# Antibody Fv variants against a DUF2188 domain-containing protein

The target is a DUF2188 domain-containing protein from Pseudomonadaceae.

Target sequence: MWDESLTKRYHVSFVRDGREFEFEAEDESMSEARAWSHVARHLHIPTHDLRGYQKRYHTIRRNVEAHNVQDVSFRAVGAGD

Starting Fv, numbered sequentially along each chain: VH: QVQLQESGPGLVKPSETLSLTCTVSGFSMSLNDIHWVRQAPGKGLEWLGVIDSIGDPDYNTPFTSRLTISVDTSKNQFSLKLSSVTAADTAVYYCARADESYLDHWGQGTLVTVSS VL: EIVLTQSPDFQSVTPKEKVTITCRASQSVRKYLHWYQQKPDQSPKLLIKHASTLLSGIPSRFSGSGSGTDFTLTINSLEAEDAATYYCQQGISQRITFGQGTKLEIK

Structure prediction before any mutation:
Amino acid sequence: MWDESLTKRYHVSFVRDGREFEFEAEDESMSEARAWSHVARHLHIPTHDLRGYQKRYHTIRRNVEAHNVQDVSFRAVGAGD
Amino acid sequence: QVQLQESGPGLVKPSETLSLTCTVSGFSMSLNDIHWVRQAPGKGLEWLGVIDSIGDPDYNTPFTSRLTISVDTSKNQFSLKLSSVTAADTAVYYCARADESYLDHWGQGTLVTVSS
Amino acid sequence: EIVLTQSPDFQSVTPKEKVTITCRASQSVRKYLHWYQQKPDQSPKLLIKHASTLLSGIPSRFSGSGSGTDFTLTINSLEAEDAATYYCQQGISQRITFGQGTKLEIK
């Protein structure tokens, strides 16, 4: 079964208009797909449709990329970070 | 340890419905889409469709009239039904987990033979 | 539909040689091109994501390059265990497609 459902902290990075940005996010099960959702929320780009369901990864990525965002990545926050 | 395992009958008669399940563990179903891919003997990989944890599927165009993909989150299961099968549907059927746009974990596959 | 055409379909290769496999897309897939290895009677295994990023545990002799429509998978010094079929896959849309595959055999 999946590991225990513990929220962890991550550094989420992206490039926008040629500049690098980084912010912290919390997630129980971070992945590359979920990192795009975190970037969308950070940039106030909608992640849910009118029914209240989260949009599909490809829709979220396309909307984020339309704001000149690329190179989304993440890494766990570690001791000494 | 992410795991996916396909199961279902190995033999299906022509014109009947092929029915498979994919049982998943080691990840939250709300985080990842599941794809179904098949491979006829000696042939390449053929994408069938995708579904998210909400149960919202998308199908490869040739299959839209025959294929149903569904999810039961209470059982950690995804299902595939392909109606009106012929010998051309003989293949190994895989379920695979997507992260972003790539399939990072695959089930072992299950062979389905369509034969009278 | 985005068609991926691999070259060659088949290649017999001497150990320690460099192997190059190409994948050409019918329209731009940007960096959303991924490579898989499939050994006989096994499931495909993801090797490279986003054209050039090796997955953890994949030997460094594997590398990938390209963007847009033209992509290359390279094995710099072929090992016997690399005998397999290799597939490219585009993920620019949720309706993914695969190349037809490239089978490598060891001489």
């Amino acid at each position: 079964m999946w590991d225990e459902s513990l929220t962890k902290r991550y550094h989420v990075s992206f490039v926008r208009d040629g500049r690098e940005f980084e912010f912290e996010a919390e997630d129980e099960s971070m992945s590359e797909a979920r990192a795009w959702s975190h970037v969308a929320r950070h940039l106030h780009i909608p992640t849910h449709d009118l029914r209240g369901y989260q949009k599909r990864y490809h829709t979220i990525r396309r909307n984020v990329e339309a704001h000149n965002v690329q190179d989304v990545s993440f890494r766990a926050v570690g001791a000494g970070d | 340890q992410v795991q996916l395992q396909e199961s279902g009958p190995g033999l299906v008669k022509p014109s009947e419905t092929l029915s498979l399940t994919c049982t998943v563990s080691g990840f939250s179903m709300s985080l990842n889409d599941i794809h179904w891919v098949r491979q006829a003997p000696g042939k390449g990989l053929e994408w069938l469709g995708v579904i998210d944890s909400i149960g919202d599927p998308d199908y490869n165009t040739p299959f839209t009239s025959r294929l149903t993909i569904s999810v039961d989150t209470s059982k950690n299961q995804f299902s595939l039904k392909l109606s009106s099968v012929t010998a051309a549907d003989t293949a190994v059927y895989y379920c695979a987990r997507a992260d972003e746009s790539y399939l990072d974990h695959w089930g072992q596959g299950t062979l389905v033979t369509v034969s009278s | 539909e985005i068609v991926l055409t691999q070259s060659p379909d088949f290649q017999s290769v001497t150990p320690k040689e460099k192997v190059t496999i190409t994948c050409r897309a019918s329209q731009s897939v940007r960096k959303y091109l991924h490579w898989y290895q499939q050994k006989p009677d096994q499931s495909p295994k993801l090797l490279i994501k986003h054209a050039s990023t090796l997955l953890s545990g994949i030997p460094s002799r594997f590398s990938g390059s390209g963007s847009g429509t033209d992509f290359t998978l390279t094995i710099n010094s072929l090992e016997a265990e690399d005998a397999a079929t290799y597939y490219c896959q585009q993920g620019i849309s949720q309706r993914i497609t695969f190349g037809q595959g490239t089978k490598l055999e060891i001489k």

All structures and outcomes described here are computed predictions, and none has been measured.

## Step 1. Light-chain Ser93Gln

Light-chain Ser93Gln leaves the prediction essentially unchanged. Serine and glutamine at this CDR-L3 position both only graze target His58, so the longer amide finds no new partner. The starting design remains the incumbent.

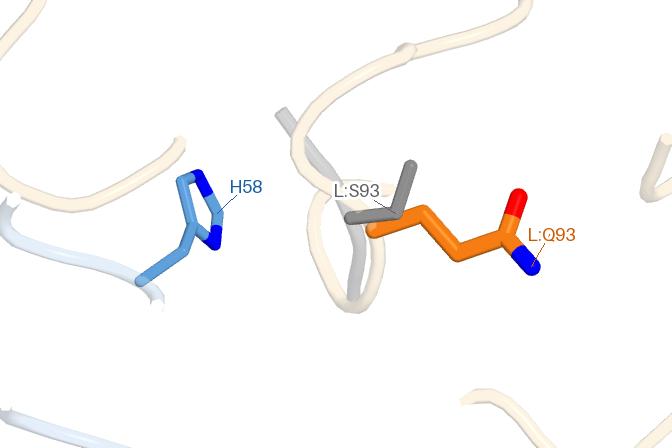
Light-chain Ser93Gln beside target His58, with the old side chain in gray, the new one in orange and the target in blue. Only one of the repeated predictions is pictured each time, with dashes for its possible hydrogen bonds; a bond that most other predictions lack is treated as absent in the text.

## Step 2. Heavy-chain Asp58Glu + Glu100Gln

Heavy-chain Asp58Glu + Glu100Gln is disfavored by the calculation and is dropped. In the incumbent, Asp58 in CDR-H2 lightly contacts target Arg56, while Glu100 in CDR-H3 rests against target Tyr57, close to the like charge of target Glu32. Glutamine should relieve that repulsion, but the variant cannot be placed reliably on the target, leaving the loss unexplained.

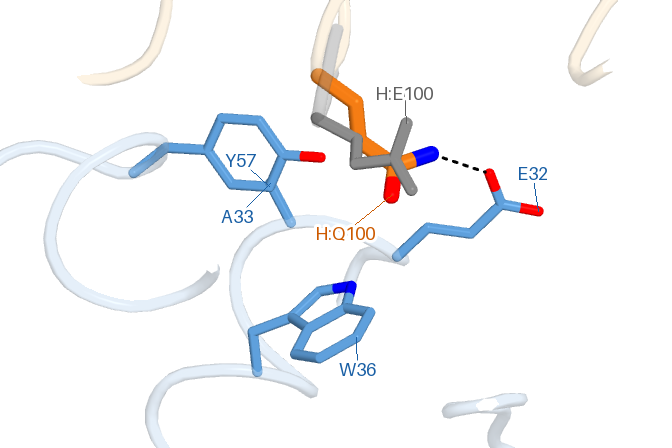
Heavy-chain Glu100Gln with target Glu32, Ala33, Trp36 and Tyr57.

## Step 3. Heavy-chain Ile54Val + light-chain Lys49Tyr

Heavy-chain Ile54Val + light-chain Lys49Tyr underperforms in silico, and the incumbent stands. Ile54 in CDR-H2 lies against target Tyr53, and framework Lys49 forms a salt bridge with target Glu32. The variant has no dependable docked model. Valine offers less hydrophobic surface and tyrosine lacks the positive charge, so either edit could be responsible.

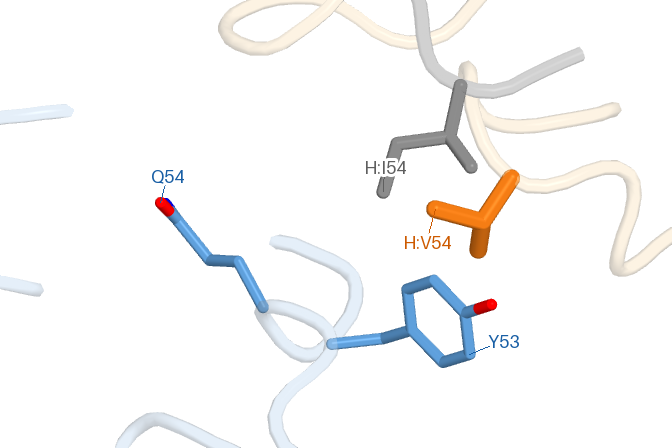
Heavy-chain Ile54Val near target Tyr53 and Gln54.

## Step 4. Heavy-chain Ser28Ile

Heavy-chain Ser28Ile comes out about level with the incumbent and is not kept. The CDR-H1 serine has no persistent partner here, and isoleucine only skims target Glu28 and Ser29, polar residues that offer little to a hydrophobic group.

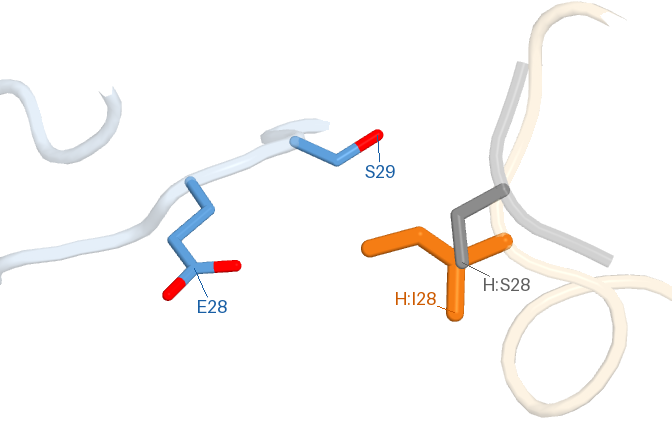
Heavy-chain Ser28Ile next to target Glu28 and Ser29.

## Step 5. Light-chain Ile92Glu

Light-chain Ile92Glu comes out ahead in the prediction and is carried forward. This CDR-L3 residue hydrogen-bonds through its backbone to target Arg61 both before and after, so direct contacts do not explain the gain. Plausibly, a carboxylate suits the positive surroundings of target Arg61 and Arg62 better than a hydrocarbon does.

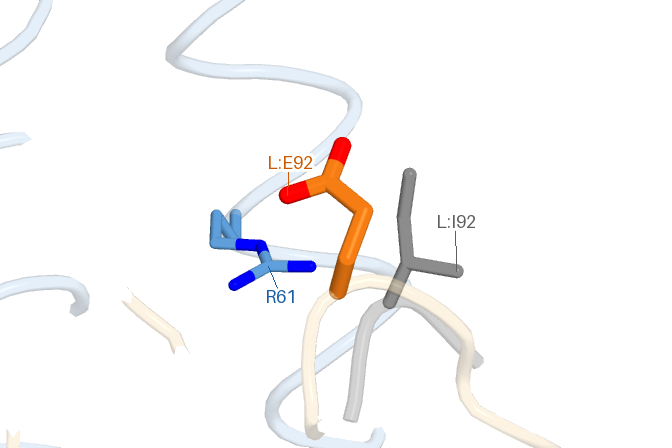
Light-chain Ile92Glu with target Arg61.

## Step 6. Heavy-chain Asp99Arg + light-chain Tyr32Gln

Heavy-chain Asp99Arg + light-chain Tyr32Gln is predicted to destabilize the complex severely and is discarded. Asp99 in CDR-H3 hydrogen-bonds to target Ser31 and to the backbone of target Glu32 and Ala33, while Tyr32 in CDR-L1 leans on target Arg61. No reliable arrangement emerges for the variant.

Aspartate suits the exposed backbone NH groups at the start of a helix, a role arginine cannot fill, and glutamine lacks tyrosine's broad packing face. Both changes may contribute.

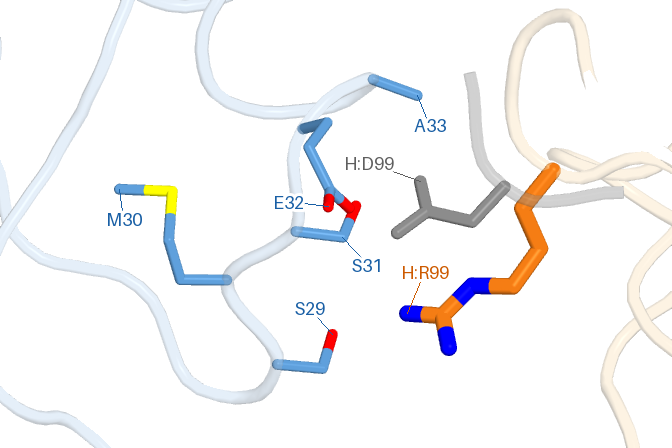
Heavy-chain Asp99Arg alongside the target segment from Ser29 to Ala33.

## Step 7. Heavy-chain Leu31Gly + Glu100Leu

With heavy-chain Leu31Gly + Glu100Leu, the Fv is expected to be a much stronger binder, and it becomes the incumbent. In CDR-H1, Leu31 presses against target Arg34, whereas glycine only brushes target Ala33, Arg34 and Tyr57. In CDR-H3, Leu100 removes a negative charge near target Glu32 and extends the packing from target Tyr57 to Ala33, Trp36 and Arg61.

Elsewhere, heavy-chain Asp99 settles against target Ser31 and light-chain Tyr32 against target Glu65. Heavy-chain Asp52 loses a salt bridge to target Arg56, and heavy-chain Ile54 leaves target Tyr53. Less repulsion, fuller packing and less crowding could all help, but the edits are not separated here.

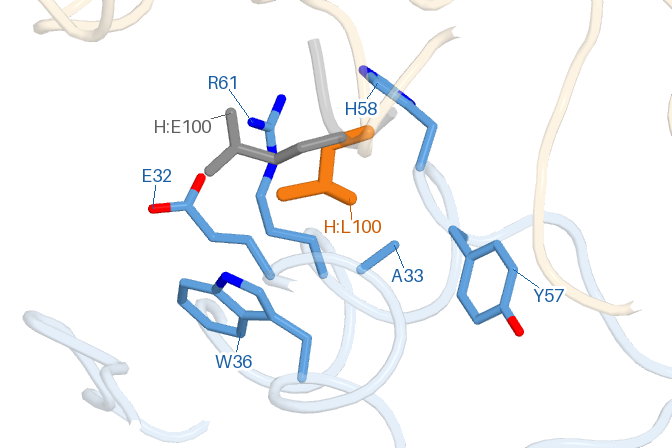
Heavy-chain Glu100Leu among target Glu32, Ala33, Trp36, Tyr57, His58 and Arg61.

## Step 8. Light-chain Gln94Glu

Light-chain Gln94Glu is neither favored nor disfavored by the calculation, so glutamine stays. Glutamate preserves this CDR-L3 position's packing with target His58 and adds packing and a salt bridge with target Arg56. The cost of desolvating the charges may offset the new ion pair.

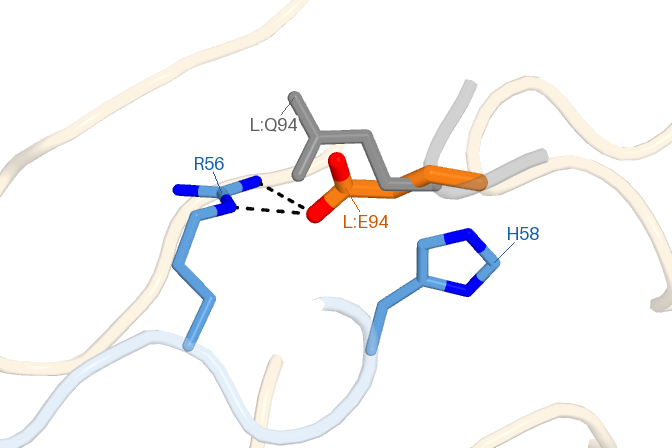
Light-chain Gln94Glu with target Arg56 and His58.

## Step 9. Heavy-chain Gly31Trp + Leu100Lys

Heavy-chain Gly31Trp + Leu100Lys comes out far behind in the prediction and is set aside. The model cannot settle on a placement for this variant. Tryptophan may be too large where glycine approaches target Ala33, Arg34 and Tyr57. Lysine would bring a positive charge into leucine's partly hydrophobic site, next to target Arg61.

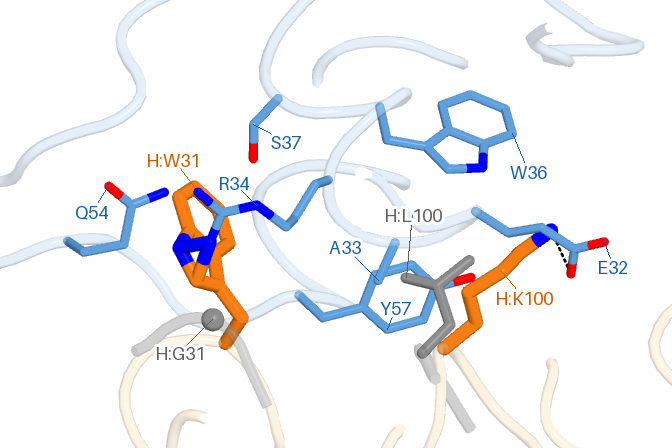
Heavy-chain Gly31Trp + Leu100Lys with target residues including Glu32, Ala33, Arg34, Trp36 and Tyr57.

## Step 10. Heavy-chain Gly31Asp

The heavy-chain Gly31Asp variant is expected to be a weaker binder, and glycine is retained. Aspartate replaces glycine's glancing contacts with a salt bridge to target Arg34, and heavy-chain Asp52 regains its bridge to target Arg56. However, heavy-chain Tyr102 loses its hydrogen bond to target Glu32. Glycine's small size or backbone freedom may matter more to the overall fit than the added charge pairs.

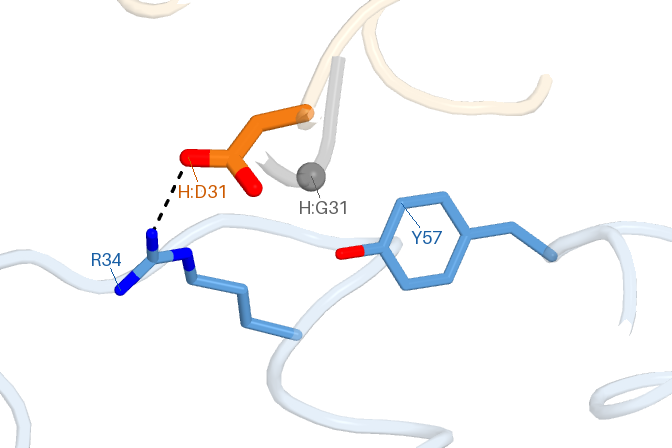
Heavy-chain Gly31Asp near target Arg34 and Tyr57.

## Step 11. Heavy-chain Leu100Asn

Heavy-chain Leu100Asn outperforms the incumbent in silico and is adopted. Leucine's packing against target Ala33, Trp36, Tyr57 and Arg61 gives way to hydrogen bonds with target Glu32 and Arg61. Light-chain His50 also gains a hydrogen bond to target Glu32, and heavy-chain Asp99 no longer holds its charge close to that residue. A short, neutral amide both donates and accepts hydrogen bonds, which probably suits a site flanked by opposite charges.

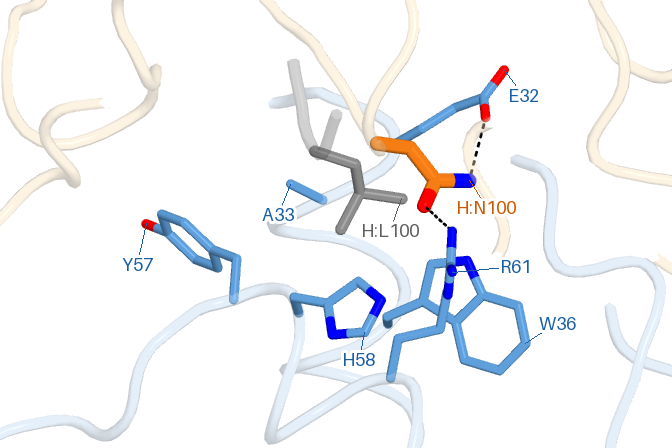
Heavy-chain Leu100Asn among target Glu32, Ala33, Trp36, Tyr57, His58 and Arg61.

## Step 12. Light-chain His50Lys

Light-chain His50Lys makes no appreciable difference to the prediction, and histidine stays. In CDR-L2, a hydrogen bond to target Glu32 becomes a salt bridge. Light-chain Lys49 already pairs with that carboxylate, so another positive charge may add little.

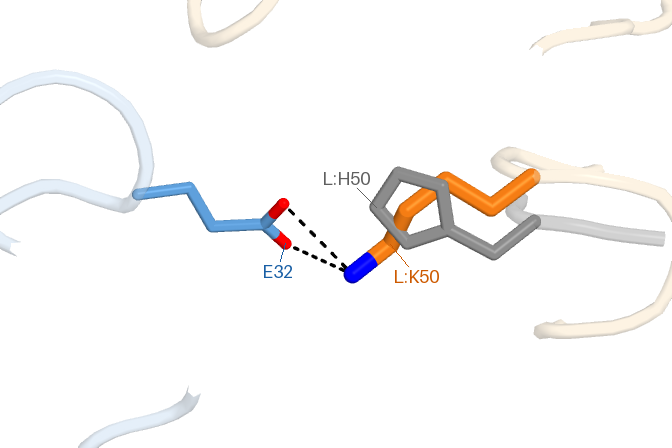
Light-chain His50Lys beside target Glu32.

## Step 13. Light-chain Lys31Pro

Light-chain Lys31Pro roughly matches the incumbent in silico and is not carried forward. The CDR-L1 salt bridge to target Asp71 disappears and proline makes no lasting contact, while light-chain Gln94 gains a hydrogen bond to target Arg56. The bridge may be worth little, or the new bond may compensate.

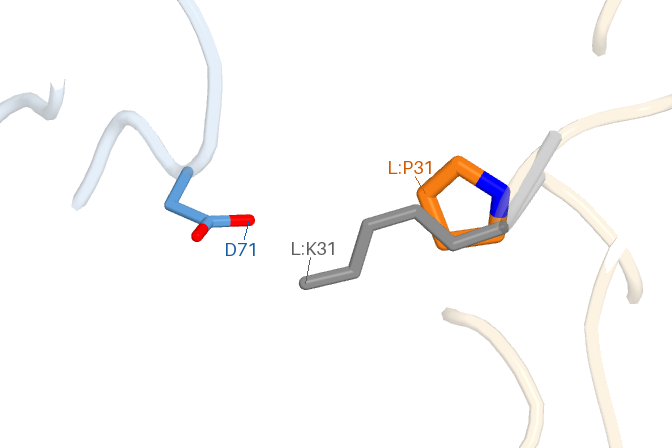
Light-chain Lys31Pro with target Asp71.

## Step 14. Heavy-chain Asn32Leu + Asn100Leu

Heavy-chain Asn32Leu + Asn100Leu is predicted to destabilize the complex, so the incumbent is kept. Asn32 in CDR-H1 has no regular target partner, and its replacement only just reaches target Ser31. Leu100 trades hydrogen bonds with target Glu32 and Arg61 for packing against target Ala33, Tyr57 and Arg61.

The charge of heavy-chain Asp99 again nears target Glu32, and light-chain Glu92 and Gln94 lose backbone hydrogen bonds to target Arg61 and His58, respectively. Reversing step 11 could account for the decline, leaving the effect of Asn32Leu uncertain.

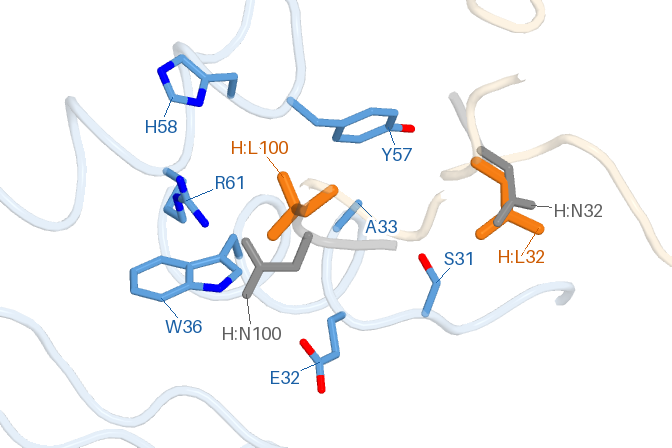
Heavy-chain Asn32Leu + Asn100Leu with target residues including Ser31, Glu32, Ala33, Tyr57 and Arg61.

## Step 15. Heavy-chain Asp33Leu

Heavy-chain Asp33Leu is strongly disfavored by the calculation and is dropped. The CDR-H1 aspartate makes only marginal contact with target Tyr57, and leucine holds none. Elsewhere, heavy-chain Asn100 loses its hydrogen bond to target Glu32, light-chain Gln94 loses its backbone bond to target His58, and the carboxylate of heavy-chain Asp99 approaches that of target Glu32. Asp33 may therefore act indirectly, by organizing the loops that meet the target.

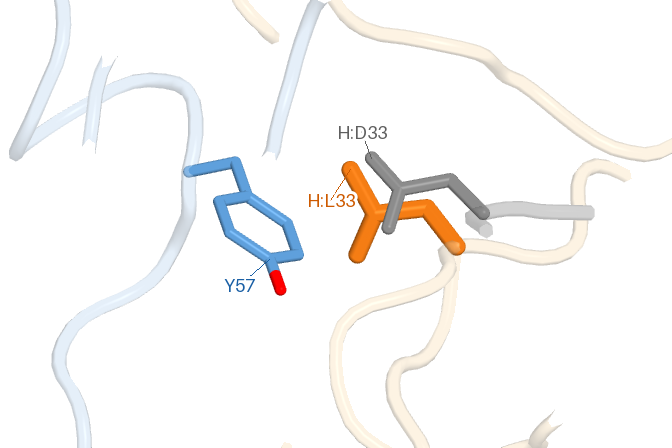
Heavy-chain Asp33Leu near target Tyr57.

## Step 16. Light-chain Arg30Phe

Light-chain Arg30Phe comes out behind in the prediction, and arginine is retained. The CDR-L1 salt bridge to target Glu65 is lost, and phenylalanine finds no stable partner. Light-chain Glu92 gains a backbone hydrogen bond and a salt bridge to target Arg62, but these apparently do not make up the loss.

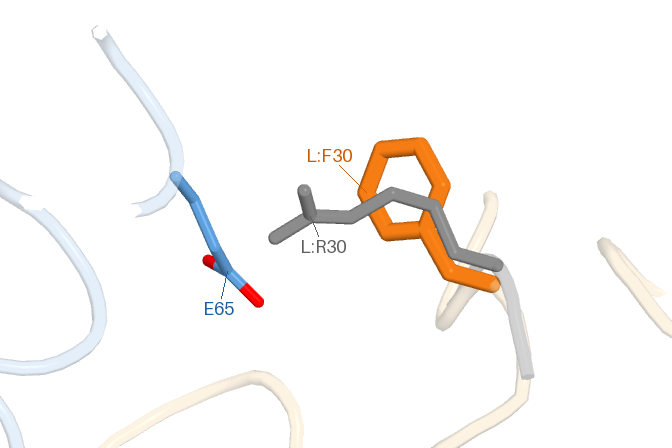
Light-chain Arg30Phe beside target Glu65.

## Step 17. Heavy-chain Asp33Ile + Pro57Gln

Heavy-chain Asp33Ile + Pro57Gln underperforms in silico by a wide margin and is not adopted. In the incumbent, Asp33 grazes target Tyr57 and the backbone of Pro57 in CDR-H2 hydrogen-bonds to target Arg56. The variant yields no trustworthy geometry. A hydrophobic residue at heavy-chain position 33 echoes step 15, although losing proline's rigidity may also matter.

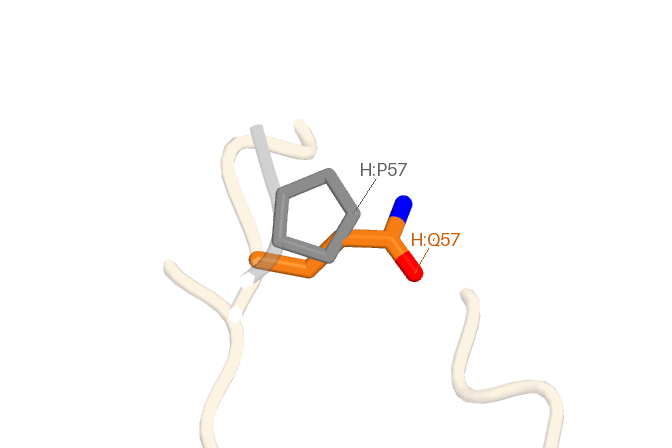
Heavy-chain Pro57Gln, with no target residue near enough to be drawn.

## The best predicted design

The best design is that of step 11, which carries heavy-chain Leu31Gly + Glu100Asn and light-chain Ile92Glu. It is expected to be a much stronger binder than the starting Fv, and its interface is modelled with confidence.

Final sequence: VH: QVQLQESGPGLVKPSETLSLTCTVSGFSMSGNDIHWVRQAPGKGLEWLGVIDSIGDPDYNTPFTSRLTISVDTSKNQFSLKLSSVTAADTAVYYCARADNSYLDHWGQGTLVTVSS VL: EIVLTQSPDFQSVTPKEKVTITCRASQSVRKYLHWYQQKPDQSPKLLIKHASTLLSGIPSRFSGSGSGTDFTLTINSLEAEDAATYYCQQGESQRITFGQGTKLEIK

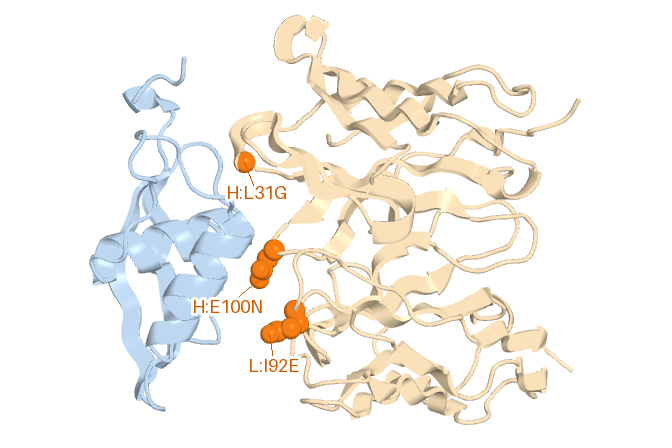
The whole final complex, with the target in pale blue, the Fv in pale orange and the side chains that differ from the start as orange spheres.

## What the target wants from a binder

The predictions favor a largely polar interface built around target Glu32, Arg56, Arg61 and Glu65. In the heavy chain, they favor a short, neutral amide at position 100, linking target Glu32 and Arg61, with leucine a lesser option. Heavy-chain Asp99 meets the backbone at the start of a target helix. Heavy-chain Tyr102 and light-chain Lys49 and His50 supply donors and positive charge around target Glu32.

Toward the other target helix, the calculation prefers an acid at light-chain position 92, near target Arg61, and a basic residue at light-chain position 30, opposite target Glu65. The aromatic light-chain Tyr32 lies against both target residues. Heavy-chain Asp52, Asp56 and the Pro57 backbone engage target Arg56.

The predictions also favor heavy-chain Gly31 and Asp33, despite their slight direct contact. They argue against a hydrophobic residue at heavy-chain position 33 and aspartate at 31. On the evidence of paired edits only, they also disfavor bulk at heavy-chain position 31, arginine at 99 and either charge at 100. Heavy-chain position 28 and light-chain positions 31, 50, 93 and 94 tolerate the replacements tried, and an added salt bridge does not by itself ensure stronger predicted binding.